# Design review: a minibinder for the PhiH1 repressor

The target is the PhiH1 repressor: MRLSGSWQSVWDDRILEWMRENEGTGTPKEVHDSGLVRVSRTQVGRRMKKLAENGLLTHVGNGAYVITDEGKAYLDEEYDAEEGVYINGSGPTEPSTSADAETNDV

Starting minibinder: STYNFTFDGKKVTATSTDPFIDDGYLIEDFNLTVTDENGNSKTAKVQVKFISETEAIVDYAGEQITVTITKESHADKIKEIMKEVLRKYQ

Every structure and outcome here reflects how a prediction model sees the interface, and none comes from a laboratory measurement.

## Binder position 47 and the second strand

The first variant combines Asp23Gly and Gln47Gly. The binder's loop residue Asp23 grazes target Ser40, while Gln47, on strand 4, rests against target Val10 and Trp11 and hydrogen-bonds to the latter. The pair is expected to hurt. Gly23 has no stable contact, Gly47 hardly reaches the target, and binder Asp59 loses its salt bridge to target Arg38. New contacts elsewhere apparently do not compensate, though neither mutation can be blamed alone.

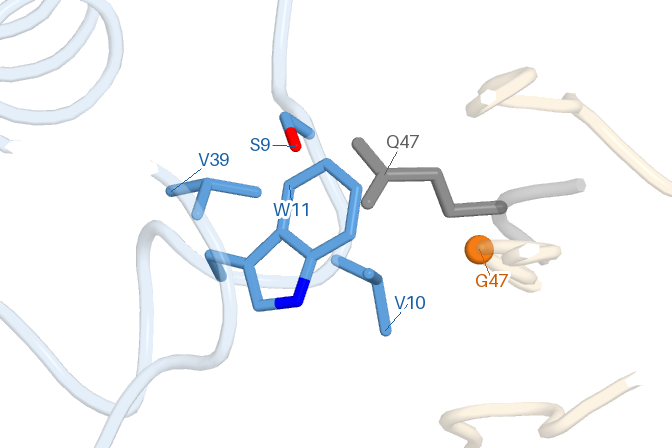
Gln47Gly beside target Ser9, Val10, Trp11 and Val39, with the old side chain gray, the new one orange and target residues blue. Here and below, any dashes link polar atoms that lie close in one sampled model; the description keeps to bonds found in a majority of the models.

Pro19Lys changes a strand 2 residue that has no lasting contact with the target. The predicted effect is strongly positive, and this becomes the best design so far. Lys19 makes no lasting contact either. Proline lacks a backbone amide hydrogen and fits poorly in most strands, so replacing it may steady this one.

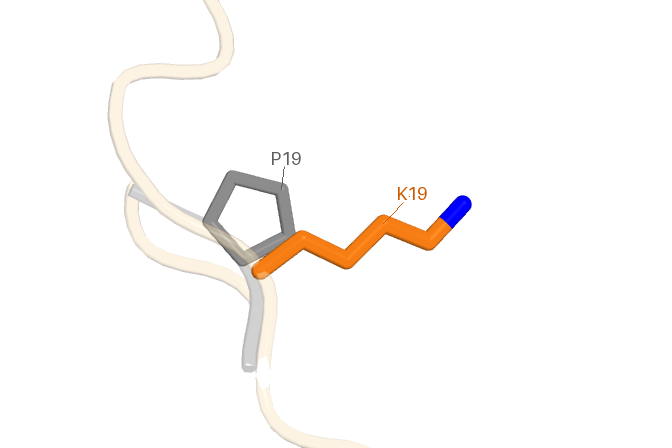
Pro19Lys, with no target residue near enough to draw.

With Lys19 in place, Thr17Asn and Asp18Ala alter strand 2 residues that lightly touch target Ser6 and Arg47, respectively. The combination is computed to be highly unfavorable. No reliable binding arrangement emerges, perhaps because a negative charge disappears near the target's arginines.

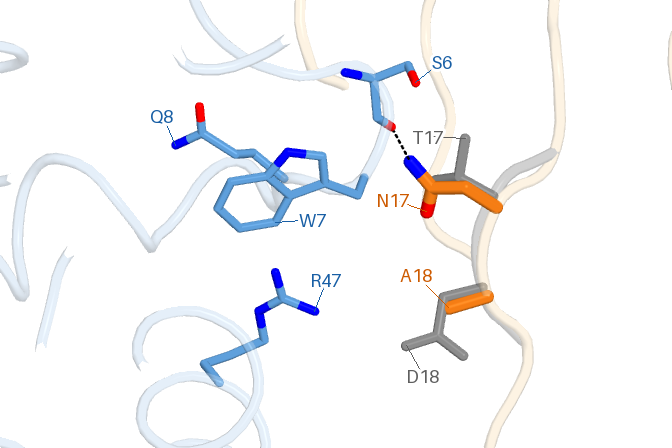
Thr17Asn and Asp18Ala with target Ser6, Trp7, Gln8 and Arg47.

Asp18Gln changes only the aspartate near target Arg47. It is expected to hurt badly, and again the binder cannot be placed with confidence. Glutamine is polar but neutral and longer, which suggests that aspartate's charge or compact shape matters despite its slight contact.

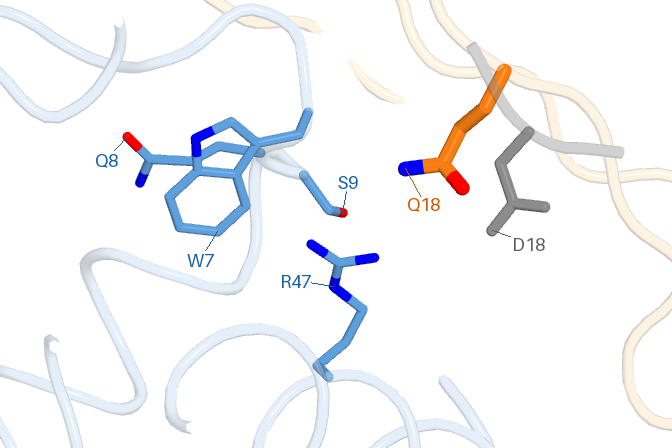
Asp18Gln with target Trp7, Gln8, Ser9 and Arg47.

## Around target Ser6 to Trp11

On binder strand 3, Asp29His replaces a residue that just reaches target Ser9. The predicted effect is strongly negative. His29 hydrogen-bonds to Ser9 and lies against target Val10, and binder Gln47 gains a bond to the backbone of target Arg38. However, binder Asn31 loses its bond to the backbone of target Ser6, so the larger ring may shift how the binder sits.

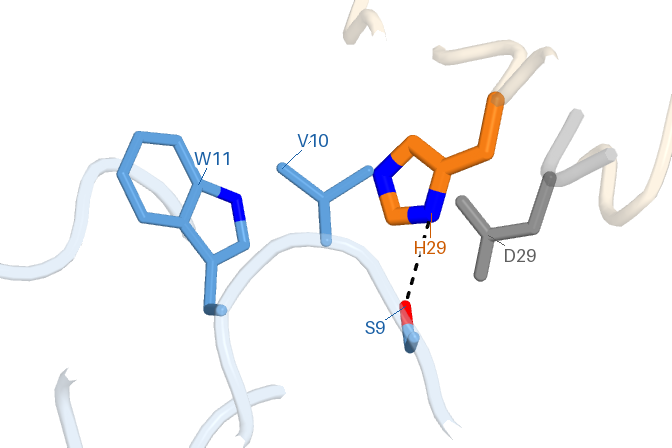
Asp29His with target Ser9, Val10 and Trp11.

Gln47Ile puts a branched hydrocarbon where glutamine meets target Val10 and Trp11. This is computed to be very unfavorable, and the binder's placement becomes uncertain. Isoleucine cannot hydrogen-bond to Trp11, and the site probably needs glutamine's reach and polar tip.

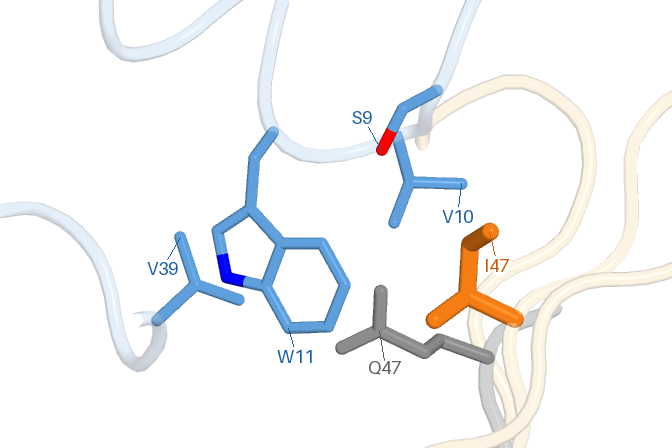
Gln47Ile with target Ser9, Val10, Trp11 and Val39.

Asn31Phe, on strand 3, replaces the amide that bonds to the backbone of target Ser6. The mutation is expected to hurt considerably. Phe31 leans on Ser6 without bonding. Binder Lys45 leaves target Gly5 and Ser9, forming hydrogen bonds to Ser4 and Tyr74 and a salt bridge to Asp13. Asparagine's bond may help hold this target loop in position.

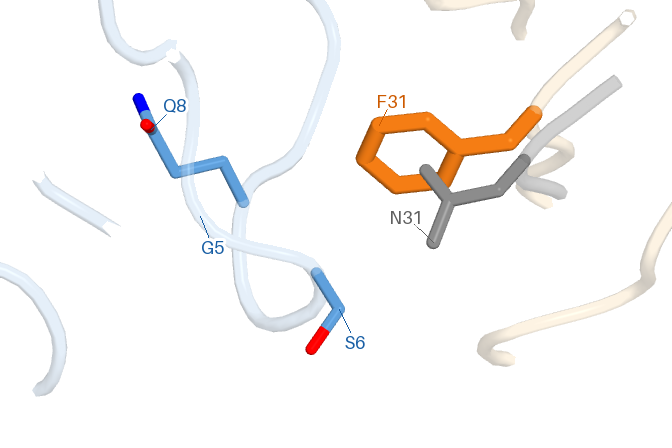
Asn31Phe with target Gly5, Ser6 and Gln8.

Asp18Trp and Asp29Glu together change the aspartates that brush target Arg47 and Ser9. Their predicted effect is sharply negative, with no dependable complex to inspect. Losing the charge at position 18 fits the earlier variants, but the glutamate could also contribute.

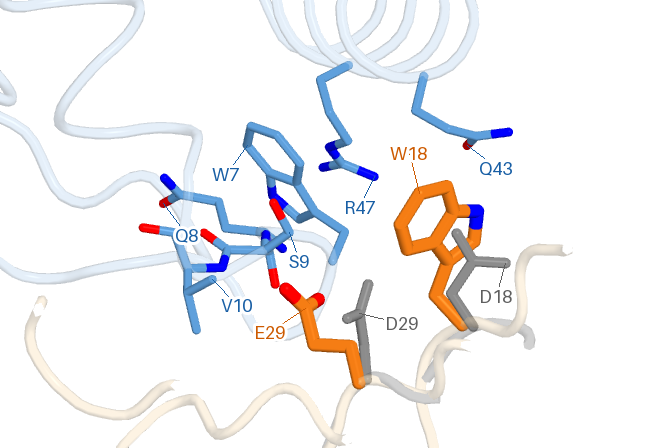
Asp18Trp and Asp29Glu laid onto the earlier design's pose, with target Trp7, Gln8, Ser9, Val10, Gln43 and Arg47.

Phe20Met and Gln47Asn alter the strand 2 ring that lies against target Gln43 and the glutamine at target Val10 and Trp11. The variant is computed to be highly unfavorable. Met20 still meets Gln43, and binder Asp59 gains a salt bridge to target Arg14. Asn47 stays against Trp11 but loses both the hydrogen bond and Val10. The amide may be too short, although its effect is not isolated.

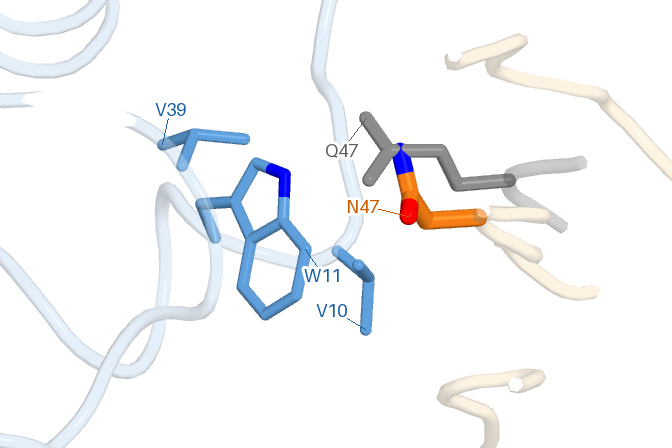
Gln47Asn with target Val10, Trp11 and Val39.

Thr17Ile makes the strand 2 residue that grazes target Ser6 more hydrophobic. It is expected to help, and joins Lys19 in the best design so far. Ile17 lightly touches target Ser6, Trp7 and Gln8, while binder Lys45 gains hydrogen bonds to the backbone of Ser6 and Gln8. A nonpolar neighbor for Trp7 may settle the loop against the binder.

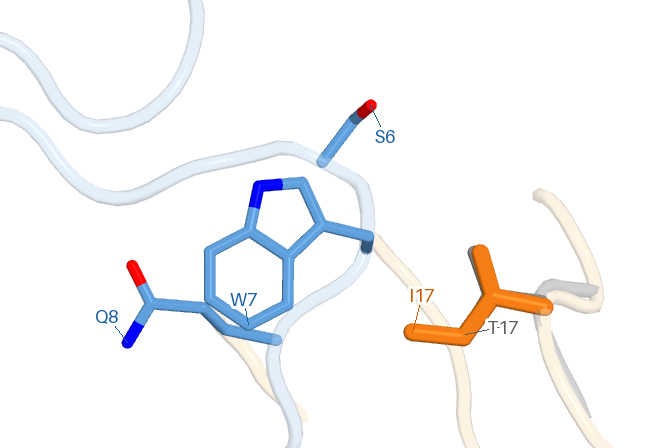
Thr17Ile with target Ser6, Trp7 and Gln8.

## Target Ser40, Gln43 and the N-terminal loop

Asp22Leu comes paired with Gly62Phe. Binder Asp22, on strand 2, hydrogen-bonds to the side chain and backbone of target Ser40 and nestles against Ser40 and Gln43. Gly62, in a binder loop, skims target Arg14. The predicted effect is strongly negative, and no trustworthy placement results. Leucine cannot make aspartate's bonds, and phenylalanine may strain the loop, so either could be responsible.

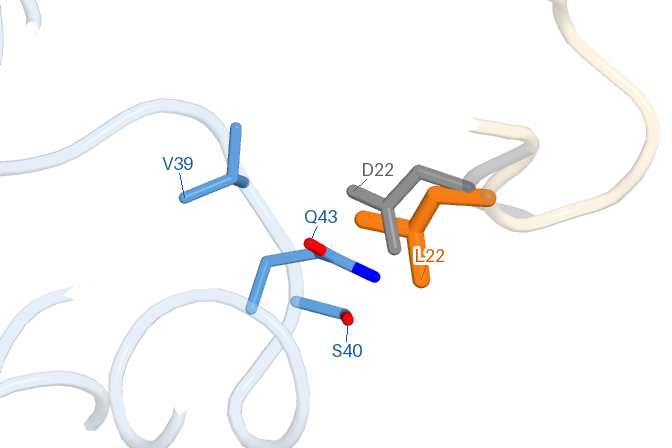
Asp22Leu superimposed on the earlier design's pose, with target Val39, Ser40 and Gln43.

Asp29Glu, now alone, lengthens the acid that just reaches target Ser9. This is expected to hurt greatly. Glu29 presses against Ser9 and hydrogen-bonds to it, but binder Gln47 loses its packing against target Val10. As with histidine, a larger residue here seems to gain local contact at a neighbor's expense.

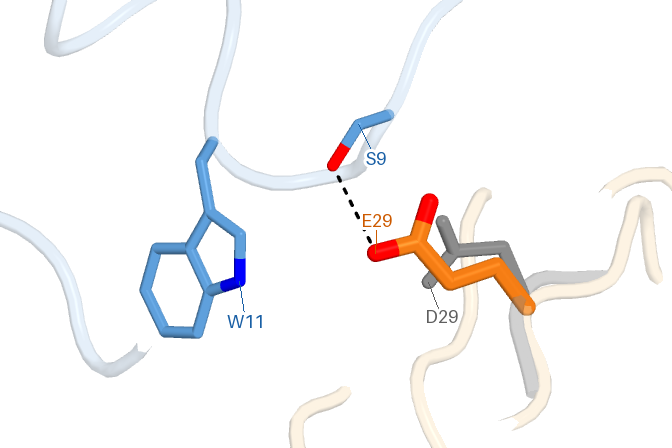
Asp29Glu with target Ser9 and Trp11.

Asp22Phe and Gly62Met again replace the aspartate bonded to target Ser40 and the glycine near target Arg14. The pair is computed to be very unfavorable, leaving the binding geometry unresolved. Both variants at these positions remove a hydrogen-bonding group and add bulk to the loop, so the possible causes remain entangled.

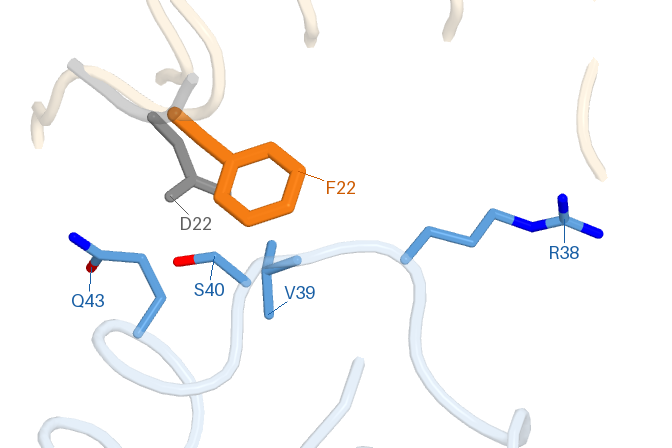
Asp22Phe overlaid on the earlier design's pose, with target Arg38, Val39, Ser40 and Gln43.

Phe20Gln trades the ring resting on target Gln43 for a flexible amide. A large negative effect is predicted, and the binder finds no convincing position. A nonpolar surface against Gln43 probably matters, since methionine at least preserves that contact.

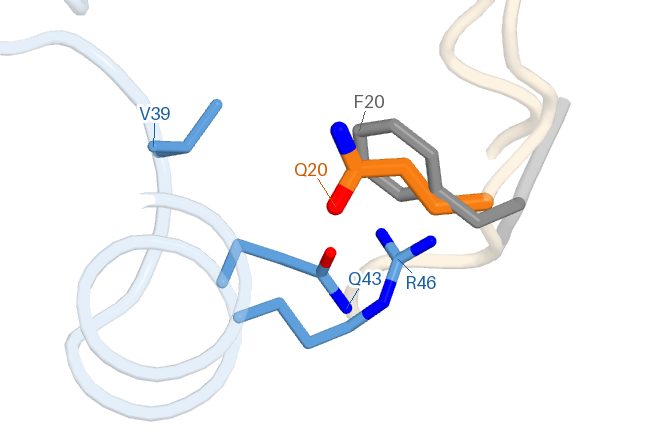
Phe20Gln laid onto the earlier design's pose, with target Val39, Gln43 and Arg46.

Asn31Gln lengthens the amide that touches target Ser6 and bonds to its backbone, while Val46Ala trims a strand 4 residue at the edge of target Val10. Together they are expected to hurt. Gln31 only brushes target Gly5 and Ser6, Ala46 still grazes Val10, and binder Lys45 loses its bond to the backbone of target Gln8. The missing Ser6 bond echoes Asn31Phe, though Val46Ala may share the blame.

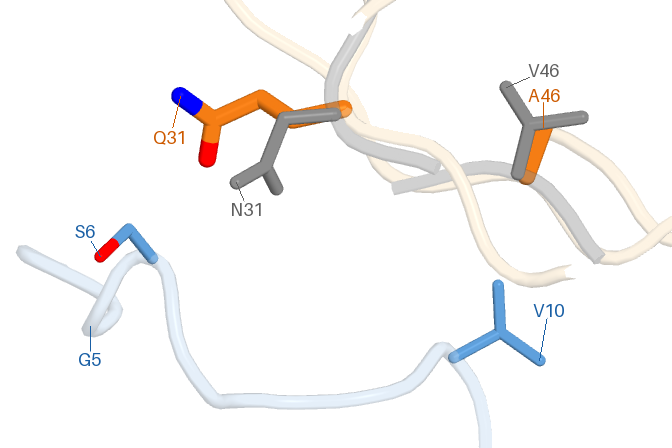
Asn31Gln and Val46Ala with target Gly5, Ser6 and Val10.

Ser16Arg and Ile21Glu add charges to strand 2, where Ser16 has no stable target contact and Ile21 scarcely meets target Gln43. The pair is computed to be favorable, and both mutations are kept. Arg16 and Glu21 touch the target no more than their predecessors. Binder Ile17 now packs against target Trp7, while Lys45 loses its bond to the backbone of target Ser6. The strand may sit better, but the contacts do not clearly explain the gain or credit either mutation.

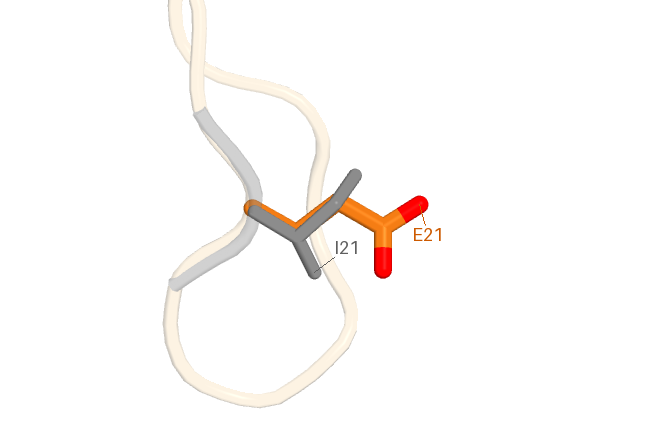
Ile21Glu, with no target residue close enough to show.

## The whole interface

The best design overall carries Ser16Arg, Thr17Ile, Pro19Lys and Ile21Glu. Together they are computed to be highly favorable relative to the start, and the interface is predicted with confidence.

Final sequence: STYNFTFDGKKVTATRIDKFEDDGYLIEDFNLTVTDENGNSKTAKVQVKFISETEAIVDYAGEQITVTITKESHADKIKEIMKEVLRKYQ

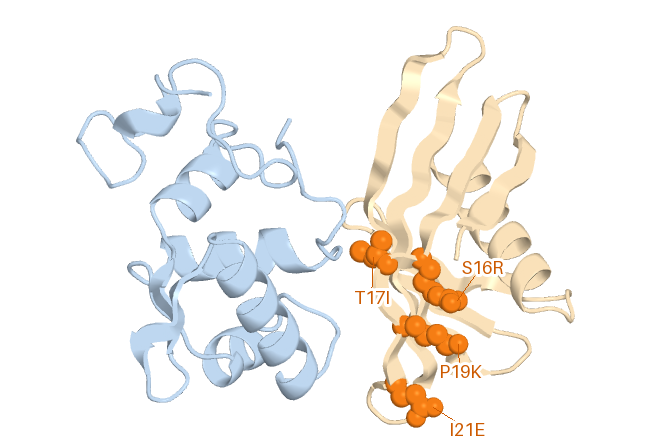
The final complex, with the target pale blue, the binder pale orange and side chains that differ from the start as orange spheres.

Along target Gly5 to Trp11, the predictions favor polar binder side chains of particular lengths: Asn31 for the Ser6 backbone, Lys45 for the Gly5 and Gln8 backbone, and Gln47 for Val10 and Trp11. Nonpolar Ile17 covers target Trp7. Binder Asp59 lies against target Trp11 and pairs with Arg38, which binder Gln64 also contacts.

At the target's Ser40 loop and the following helix, they favor keeping binder Asp22 for its hydrogen bonds to Ser40, aromatic Phe20 against Gln43, and acidic Asp18, which forms a salt bridge with target Arg46 in the final design. They also prefer lysine to proline at binder position 19, away from direct contact.

The predictions argue against neutralizing binder Asp18, enlarging Asp29 or Asn31, making Phe20 polar, removing Gln47's long amide, or placing bulky hydrophobic residues at positions 22 and 62 together. They tend to favor preserving the existing contacts over adding new ones that displace them.